# Nanobody variants against the salivary protein D7R2

The target is short form salivary protein D7R2: MFKKLLLSVGLVWCLISLGQARKESTVEECEKNIGDSLKDRVCELRQYTPVSSDDMDKHMQCVLEVVGFVDGNGEVKESVLLELLQRVDSGVNHAANMKKCVTEASTSGSDKKANTFYTCFLGTSSLAGFKNAVDYNELLKAGKMQTSDPFDMNRVAALIKEIDDGLC

The starting nanobody, numbered sequentially along its chain: QLQLVESGGGLVQAGGSLRLSCTASGSAASMGWFRQGPGKEREFVAYIIGDVGRIYYADSVKGRFTISRDNAKNTLYLQMNSLKSEDTAVYYCAAGARGSPQGSKVWGKGTRVTVSS

Every structure and outcome described here is a computational prediction, and none has been measured.

1. Y56R/P101I is far inferior to the starting design by the score. Binder Y56 hydrogen-bonds to the backbone of target E31 and rests against target E31, K32, I34, K39 and V42, while binder P101 lies against target Q47. The variant cannot be placed reliably on the target, so its contacts are unknown. A flexible, positive arginine may be a poor substitute for a ring beside two lysines, though either replacement could be responsible.

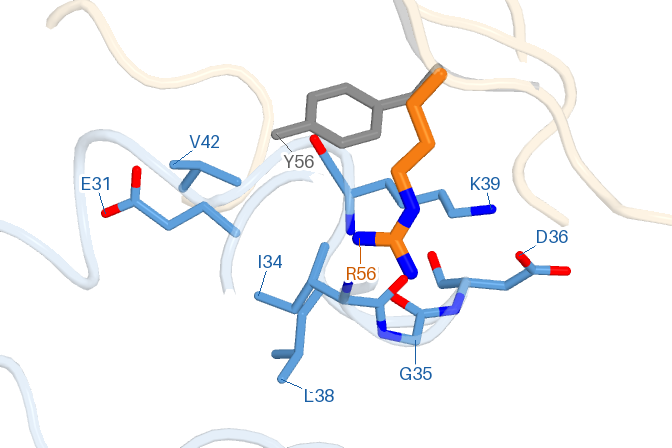
Y56R laid onto the earlier design's pose near target E31, I34, K39 and V42, with the old side chain gray, the new one orange and target residues blue. Only one of the repeated predictions is pictured each time, with dashes for its possible hydrogen bonds; the text counts only contacts that most of the models share.

2. G50S/Y56R is also far inferior by the score, with no dependable model of the complex. Binder G50 only grazes target L167, and serine adds a small polar side chain there. Y56R is common to both variants so far, which casts suspicion on the loss of the tyrosine.

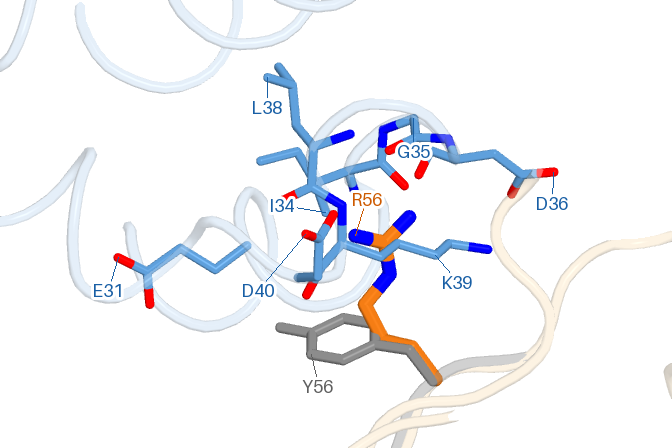
Y56R overlaid on the earlier pose, beside target E31, I34, K39 and D40.

3. By the score, Y56L/P101Y is far inferior to the start, and its binding mode is unresolved. Leucine keeps binder position 56 hydrophobic but cannot hydrogen-bond to the target E31 backbone. Hydrophobicity alone may be insufficient there, although the bulky tyrosine at binder position 101 could also contribute.

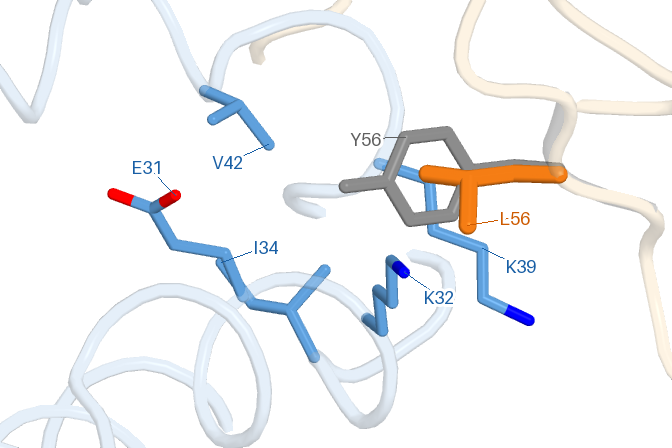
Y56L set into the earlier pose among target E31, K32, I34, K39 and V42.

4. A29L/K105N gives a variant far inferior by the score. In the start, binder A29 just brushes target C168, and binder K105 lies against target D40 and forms a salt bridge with it. No reliable complex emerges for the variant. Asparagine is shorter than lysine and neutral, so losing that charge pair is a plausible cause.

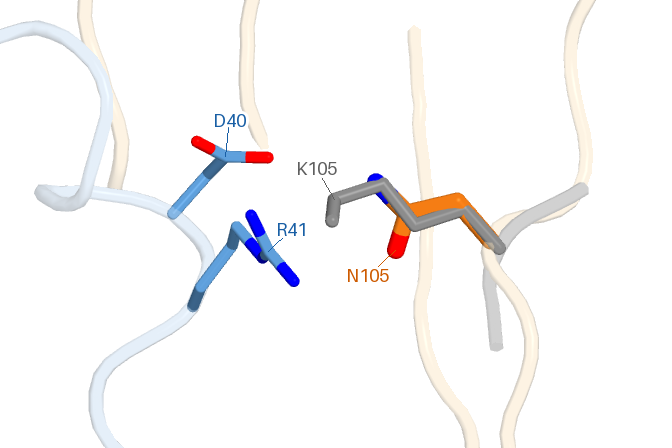
K105N superimposed on the earlier pose, next to target D40 and R41.

5. G50Y/Y56H is far inferior by the score and has no well-defined position on the target. Histidine keeps a ring at binder position 56, but may be too short to reach the target E31 backbone. The other replacement puts a large side chain where glycine skimmed target L167, so crowding is also possible.

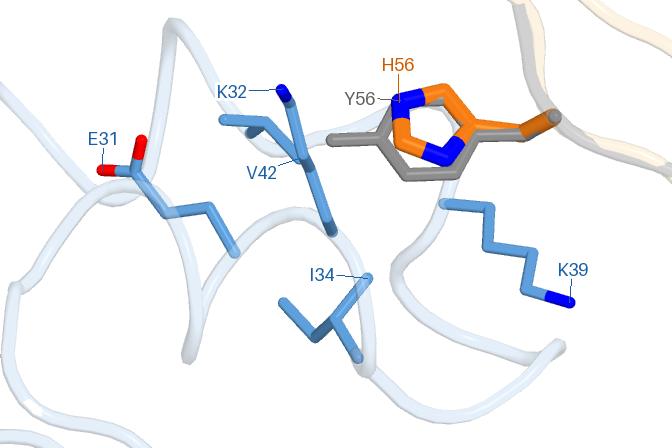
Y56H in the earlier pose, with target E31, K32, I34, K39 and V42.

6. With Y56K/P101I, the result is far inferior by the score, and the start remains the best design so far. The new contacts cannot be determined. Like arginine, lysine trades the flat ring of binder Y56 for a positive charge near target K32 and K39, which is probably unfavorable. The proline that met target Q47 is gone too.

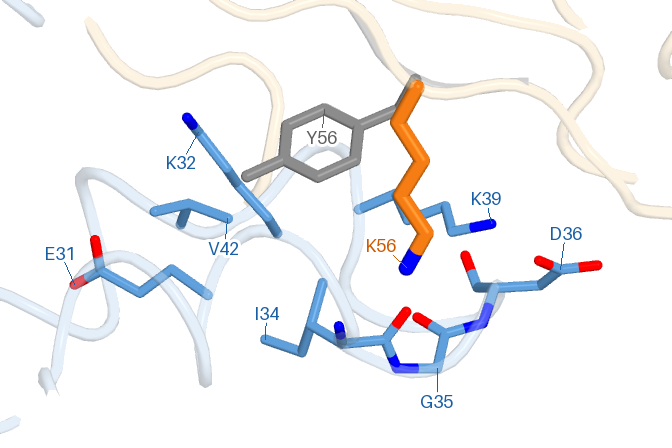
Y56K laid over the earlier pose near target E31, K32, K39 and V42.

7. A29V/Q102P is far superior by the score and becomes the best design so far. Binder V29 sits against target C168, which alanine scarcely reached. Binder P102 covers target C43, E44 and Q47, whereas glutamine only brushed E44. Binder P101 gives up its contact with target Q47, but binder D51 and V52 gain backbone-to-backbone hydrogen bonds with target G166, and V52 also leans on that residue. Valine's extra bulk and proline's rigidity may seat the loops better, though their contributions cannot be separated.

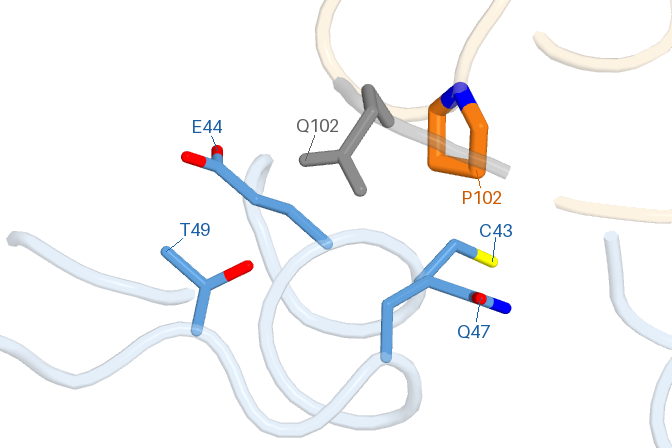
Q102P with target C43, E44, Q47 and T49.

8. I49Y/K105H is far inferior by the score to the best design so far, which now carries A29V/Q102P. Binder I49 makes hydrophobic contact with target V42 and L167, and binder K105 pairs with target D40. The variant yields no trustworthy complex. Histidine is mostly neutral and would probably lose the salt bridge, so this result cannot settle whether tyrosine suits position 49.

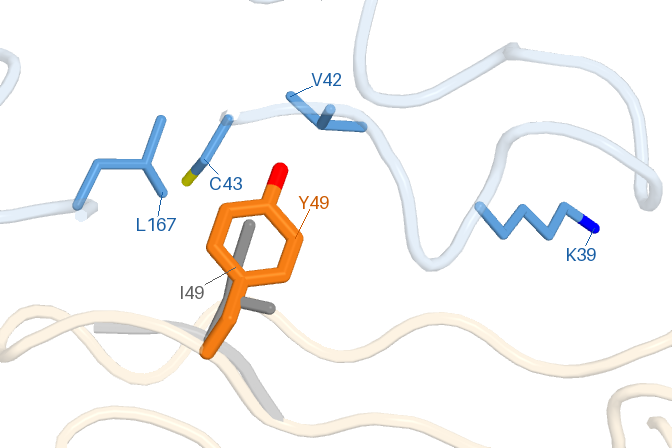
I49Y overlaid on the earlier pose, near target K39, V42, C43 and L167.

9. The score marks I49R/R54E as far inferior, and the variant's placement is uncertain. Arginine brings a charge to where binder I49 met the nonpolar target V42 and L167. Binder R54 formed a salt bridge with target E31 and touched L167, and glutamate would be expected to repel E31. Either mismatch could account for the loss.

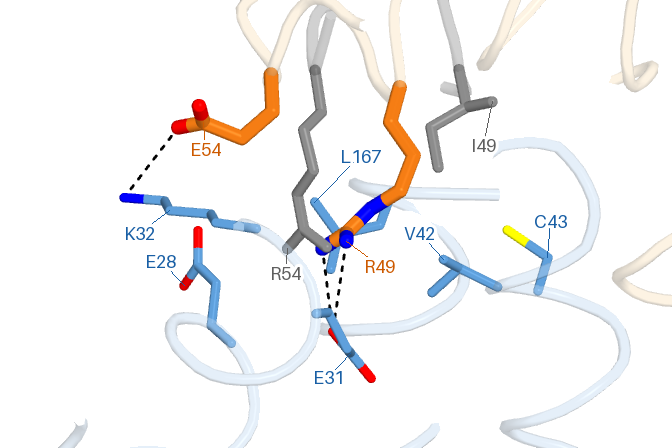
I49R and R54E with target E31, K32, V42 and L167.

10. R54K/Y56Q proves far inferior by the score, with no reliable contacts to inspect. Lysine preserves the positive charge that binder R54 offered target E31. Glutamine can still donate a hydrogen bond, but lacks the broad face that binder Y56 laid against the target, making it the likelier cause.

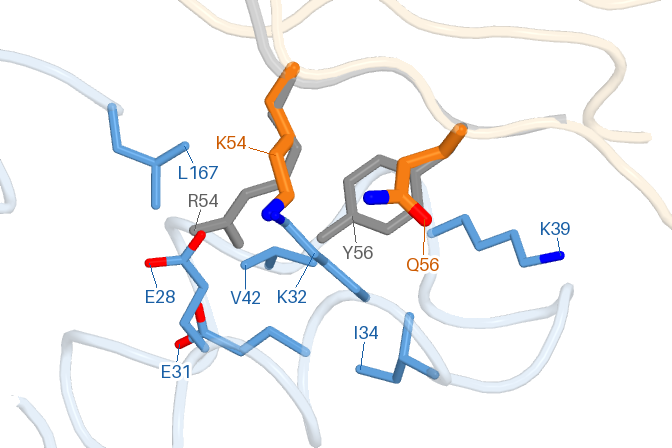
R54K and Y56Q placed on the earlier pose beside target E31, K32, I34, K39 and L167.

11. Y56L/K105N is far inferior by the score, and no convincing bound arrangement is predicted. It removes both the binder hydroxyl that bonded to the target E31 backbone and the binder charge that paired with target D40. Each replacement has appeared in another inferior variant, but neither is isolated.

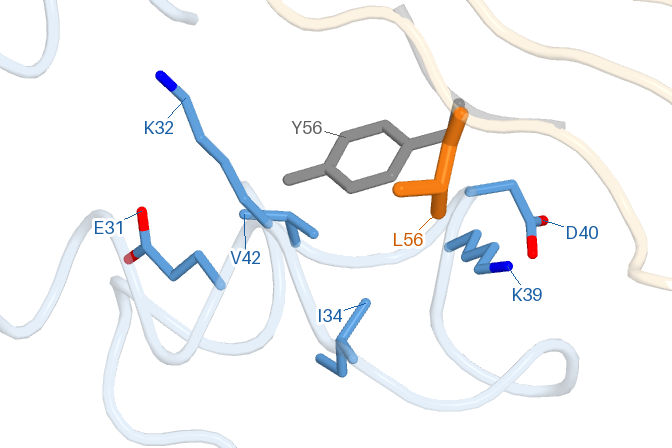
Y56L on the earlier pose, surrounded by target E31, K32, I34, K39 and V42.

12. For P102Y/K105N, the outcome is far inferior by the score. The compact binder P102 fitted against target C43, E44 and Q47, while tyrosine is larger and frees the loop's backbone. Asparagine again cannot form the salt bridge to target D40. Without a dependable complex, both explanations remain open.

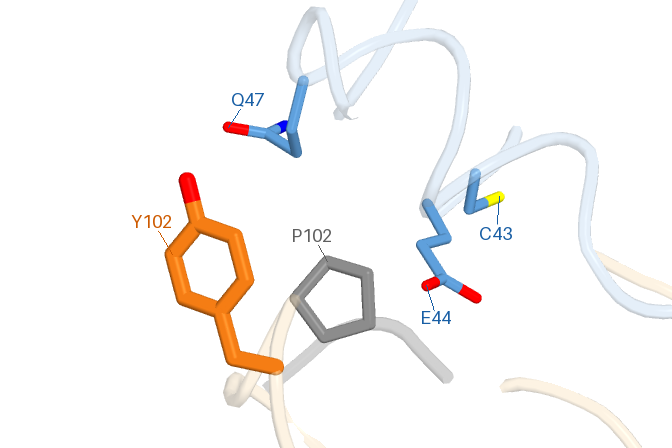
P102Y superimposed on the earlier pose by target C43, E44 and Q47.

13. V29A/G103T comes out far inferior by the score, and its contacts are unresolved. Returning binder position 29 to alanine trims the side chain that reached target C168. Binder G103 hardly touched target E44, but glycine permits backbone shapes that threonine resists, so the loop may also be distorted.

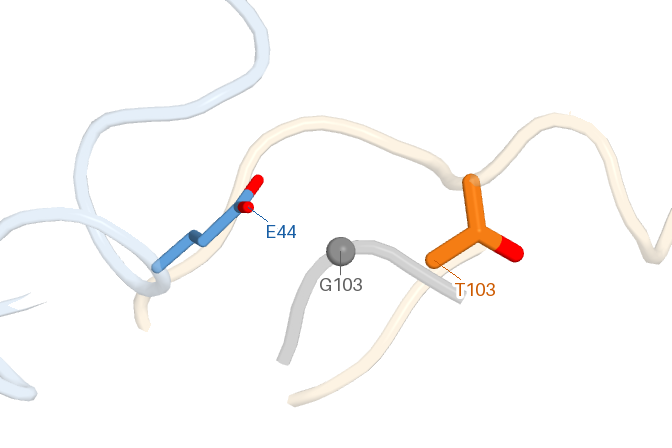
G103T laid onto the earlier pose next to target E44.

14. I49Y/D51S is superior by the score, and both replacements are carried forward. Binder Y49 keeps isoleucine's contacts with target V42 and L167, extends to K39, D40 and C43, and hydrogen-bonds to the target backbone at K39, D40, R41 and V42. Binder S51 retains the backbone-to-backbone bond with target G166 and adds a side-chain bond to that backbone. Binder K105 also gains a bond to the target D40 backbone. Tyrosine seems suited to a hydrophobic patch bordered by exposed backbone. That points toward K105H as the problem in variant 8, although D51S also differs between the two.

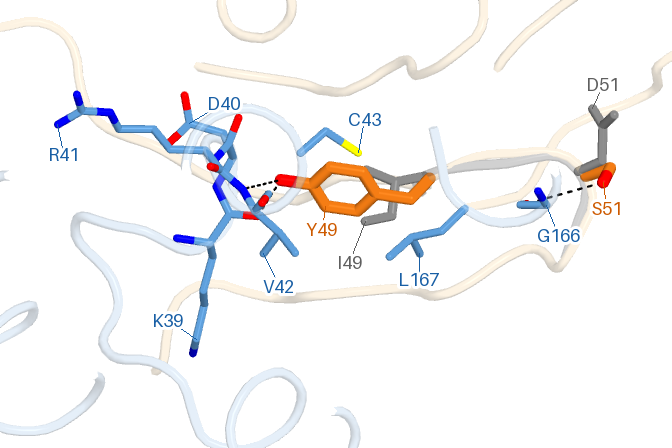
I49Y and D51S with target K39, D40, R41, V42, G166 and L167.

15. S51L/R54G is far inferior by the score to this updated design. Binder L51 makes no lasting target contact, and G54 only grazes target K32 and L167, with no salt bridge to E31. The backbone bonds from binder G50, S51 and V52 to target L167 and G166 all disappear, as does the packing of V52 against G166. Leucine may be too bulky for this close pairing, or R54 may have helped hold it together.

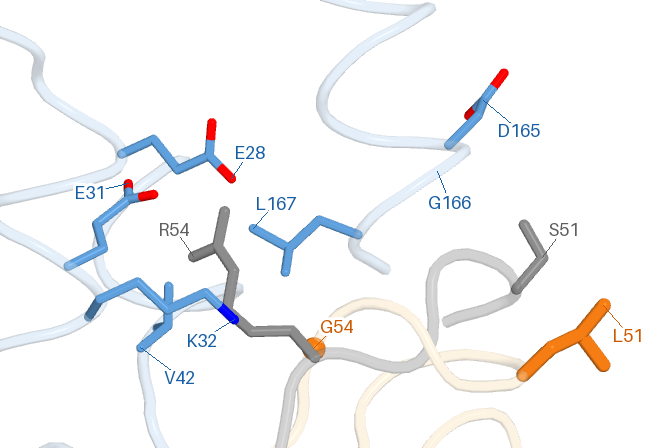
S51L and R54G with target E31, K32, G166 and L167.

16. Judged by the score, V52F/P102Y is far inferior. Binder Y102 touches more of the target than proline did, adding E44 and C168 to C43 and Q47. However, binder F52 merely skims target G166, where valine bonded to the backbone and nestled against G166 and L167. Binder S51 loses its bonds to target G166 too. Wider contact in one loop apparently does not make up for broken backbone pairing in another.

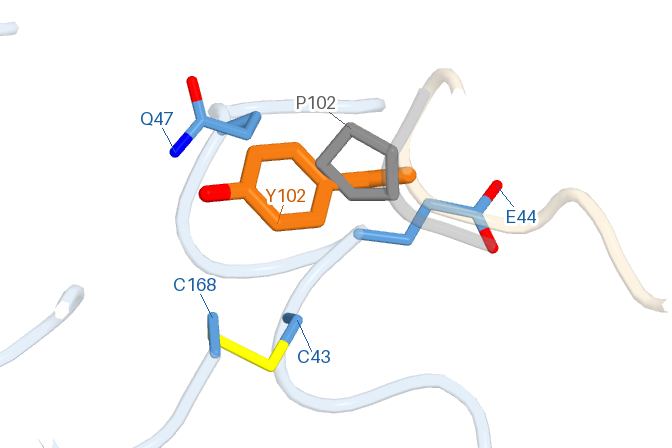
P102Y with target C43, E44, Q47 and C168.

17. R54Y/Y56R is far inferior by the score and cannot be positioned with confidence. The binder keeps an arginine and a tyrosine but exchanges their places. Location therefore seems to matter: the charge at 54 paired with target E31, while the ring at 56 lay among target K32, I34, K39 and V42.

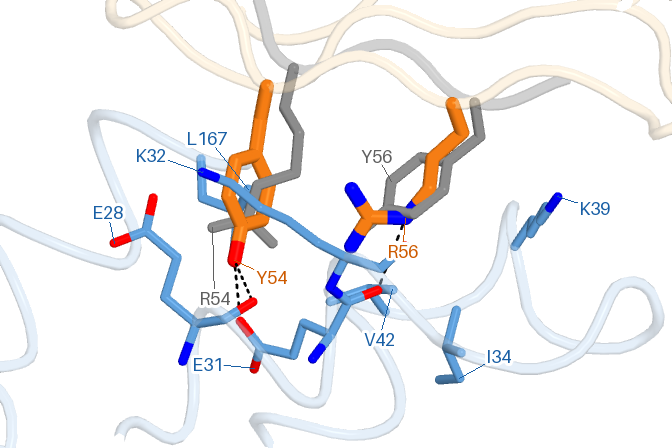
R54Y and Y56R with target E31, K32, I34, K39, V42 and L167.

18. S30L/G103S is inferior by the score and is not kept. Binder position 30 has no stable target contact as either residue. Binder S103 presses against target E44 more than glycine did, but binder P102 loses target Q47, and binder Y49 and K105 lose their hydrogen bonds to the target D40 backbone. The added side chain may shift the loop at its neighbors' expense, though an indirect effect of S30L is possible.

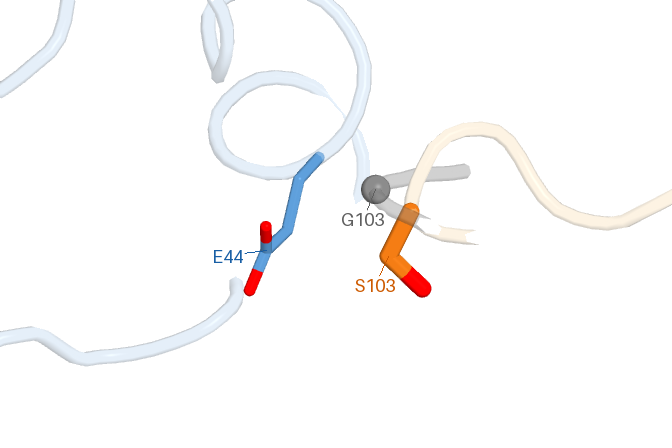
G103S beside target E44.

The best design overall is variant 14, which carries A29V/I49Y/D51S/Q102P. It is far superior to the start by the score, and its interface is predicted with confidence.

Its sequence: QLQLVESGGGLVQAGGSLRLSCTASGSAVSMGWFRQGPGKEREFVAYIYGSVGRIYYADSVKGRFTISRDNAKNTLYLQMNSLKSEDTAVYYCAAGARGSPPGSKVWGKGTRVTVSS

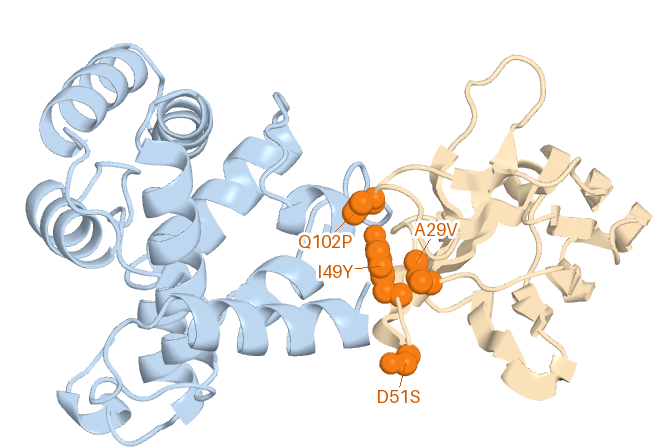
The whole final complex, with the target pale blue, the binder pale orange and the side chains that differ from the start as orange spheres.

The predictions favor a binder that hydrogen-bonds to this target's exposed backbone while covering the nonpolar side chains nearby. Tyrosines at binder positions 49 and 56 do both, the first along target K39 to V42 and the second around target E31, I34 and V42. The small binder residues G50, S51 and V52 pair backbone to backbone with target G166 and L167. Compact nonpolar residues complete the fit, with binder V29 on target C168 and binder P102 on target C43 and Q47, followed by glycine at binder position 103.

They also favor long, positive side chains at binder positions 54 and 105, facing target E31 and D40 respectively. Binder F34, F44 and Y47 surround target D40 as well, but no variant tests them. The changes to avoid appear to be replacing Y56, removing either of those positive charges, putting a charge at 49, and adding bulk at 50 to 52, 102 or 103. Because every variant changes two residues, each preference at a single position remains an inference.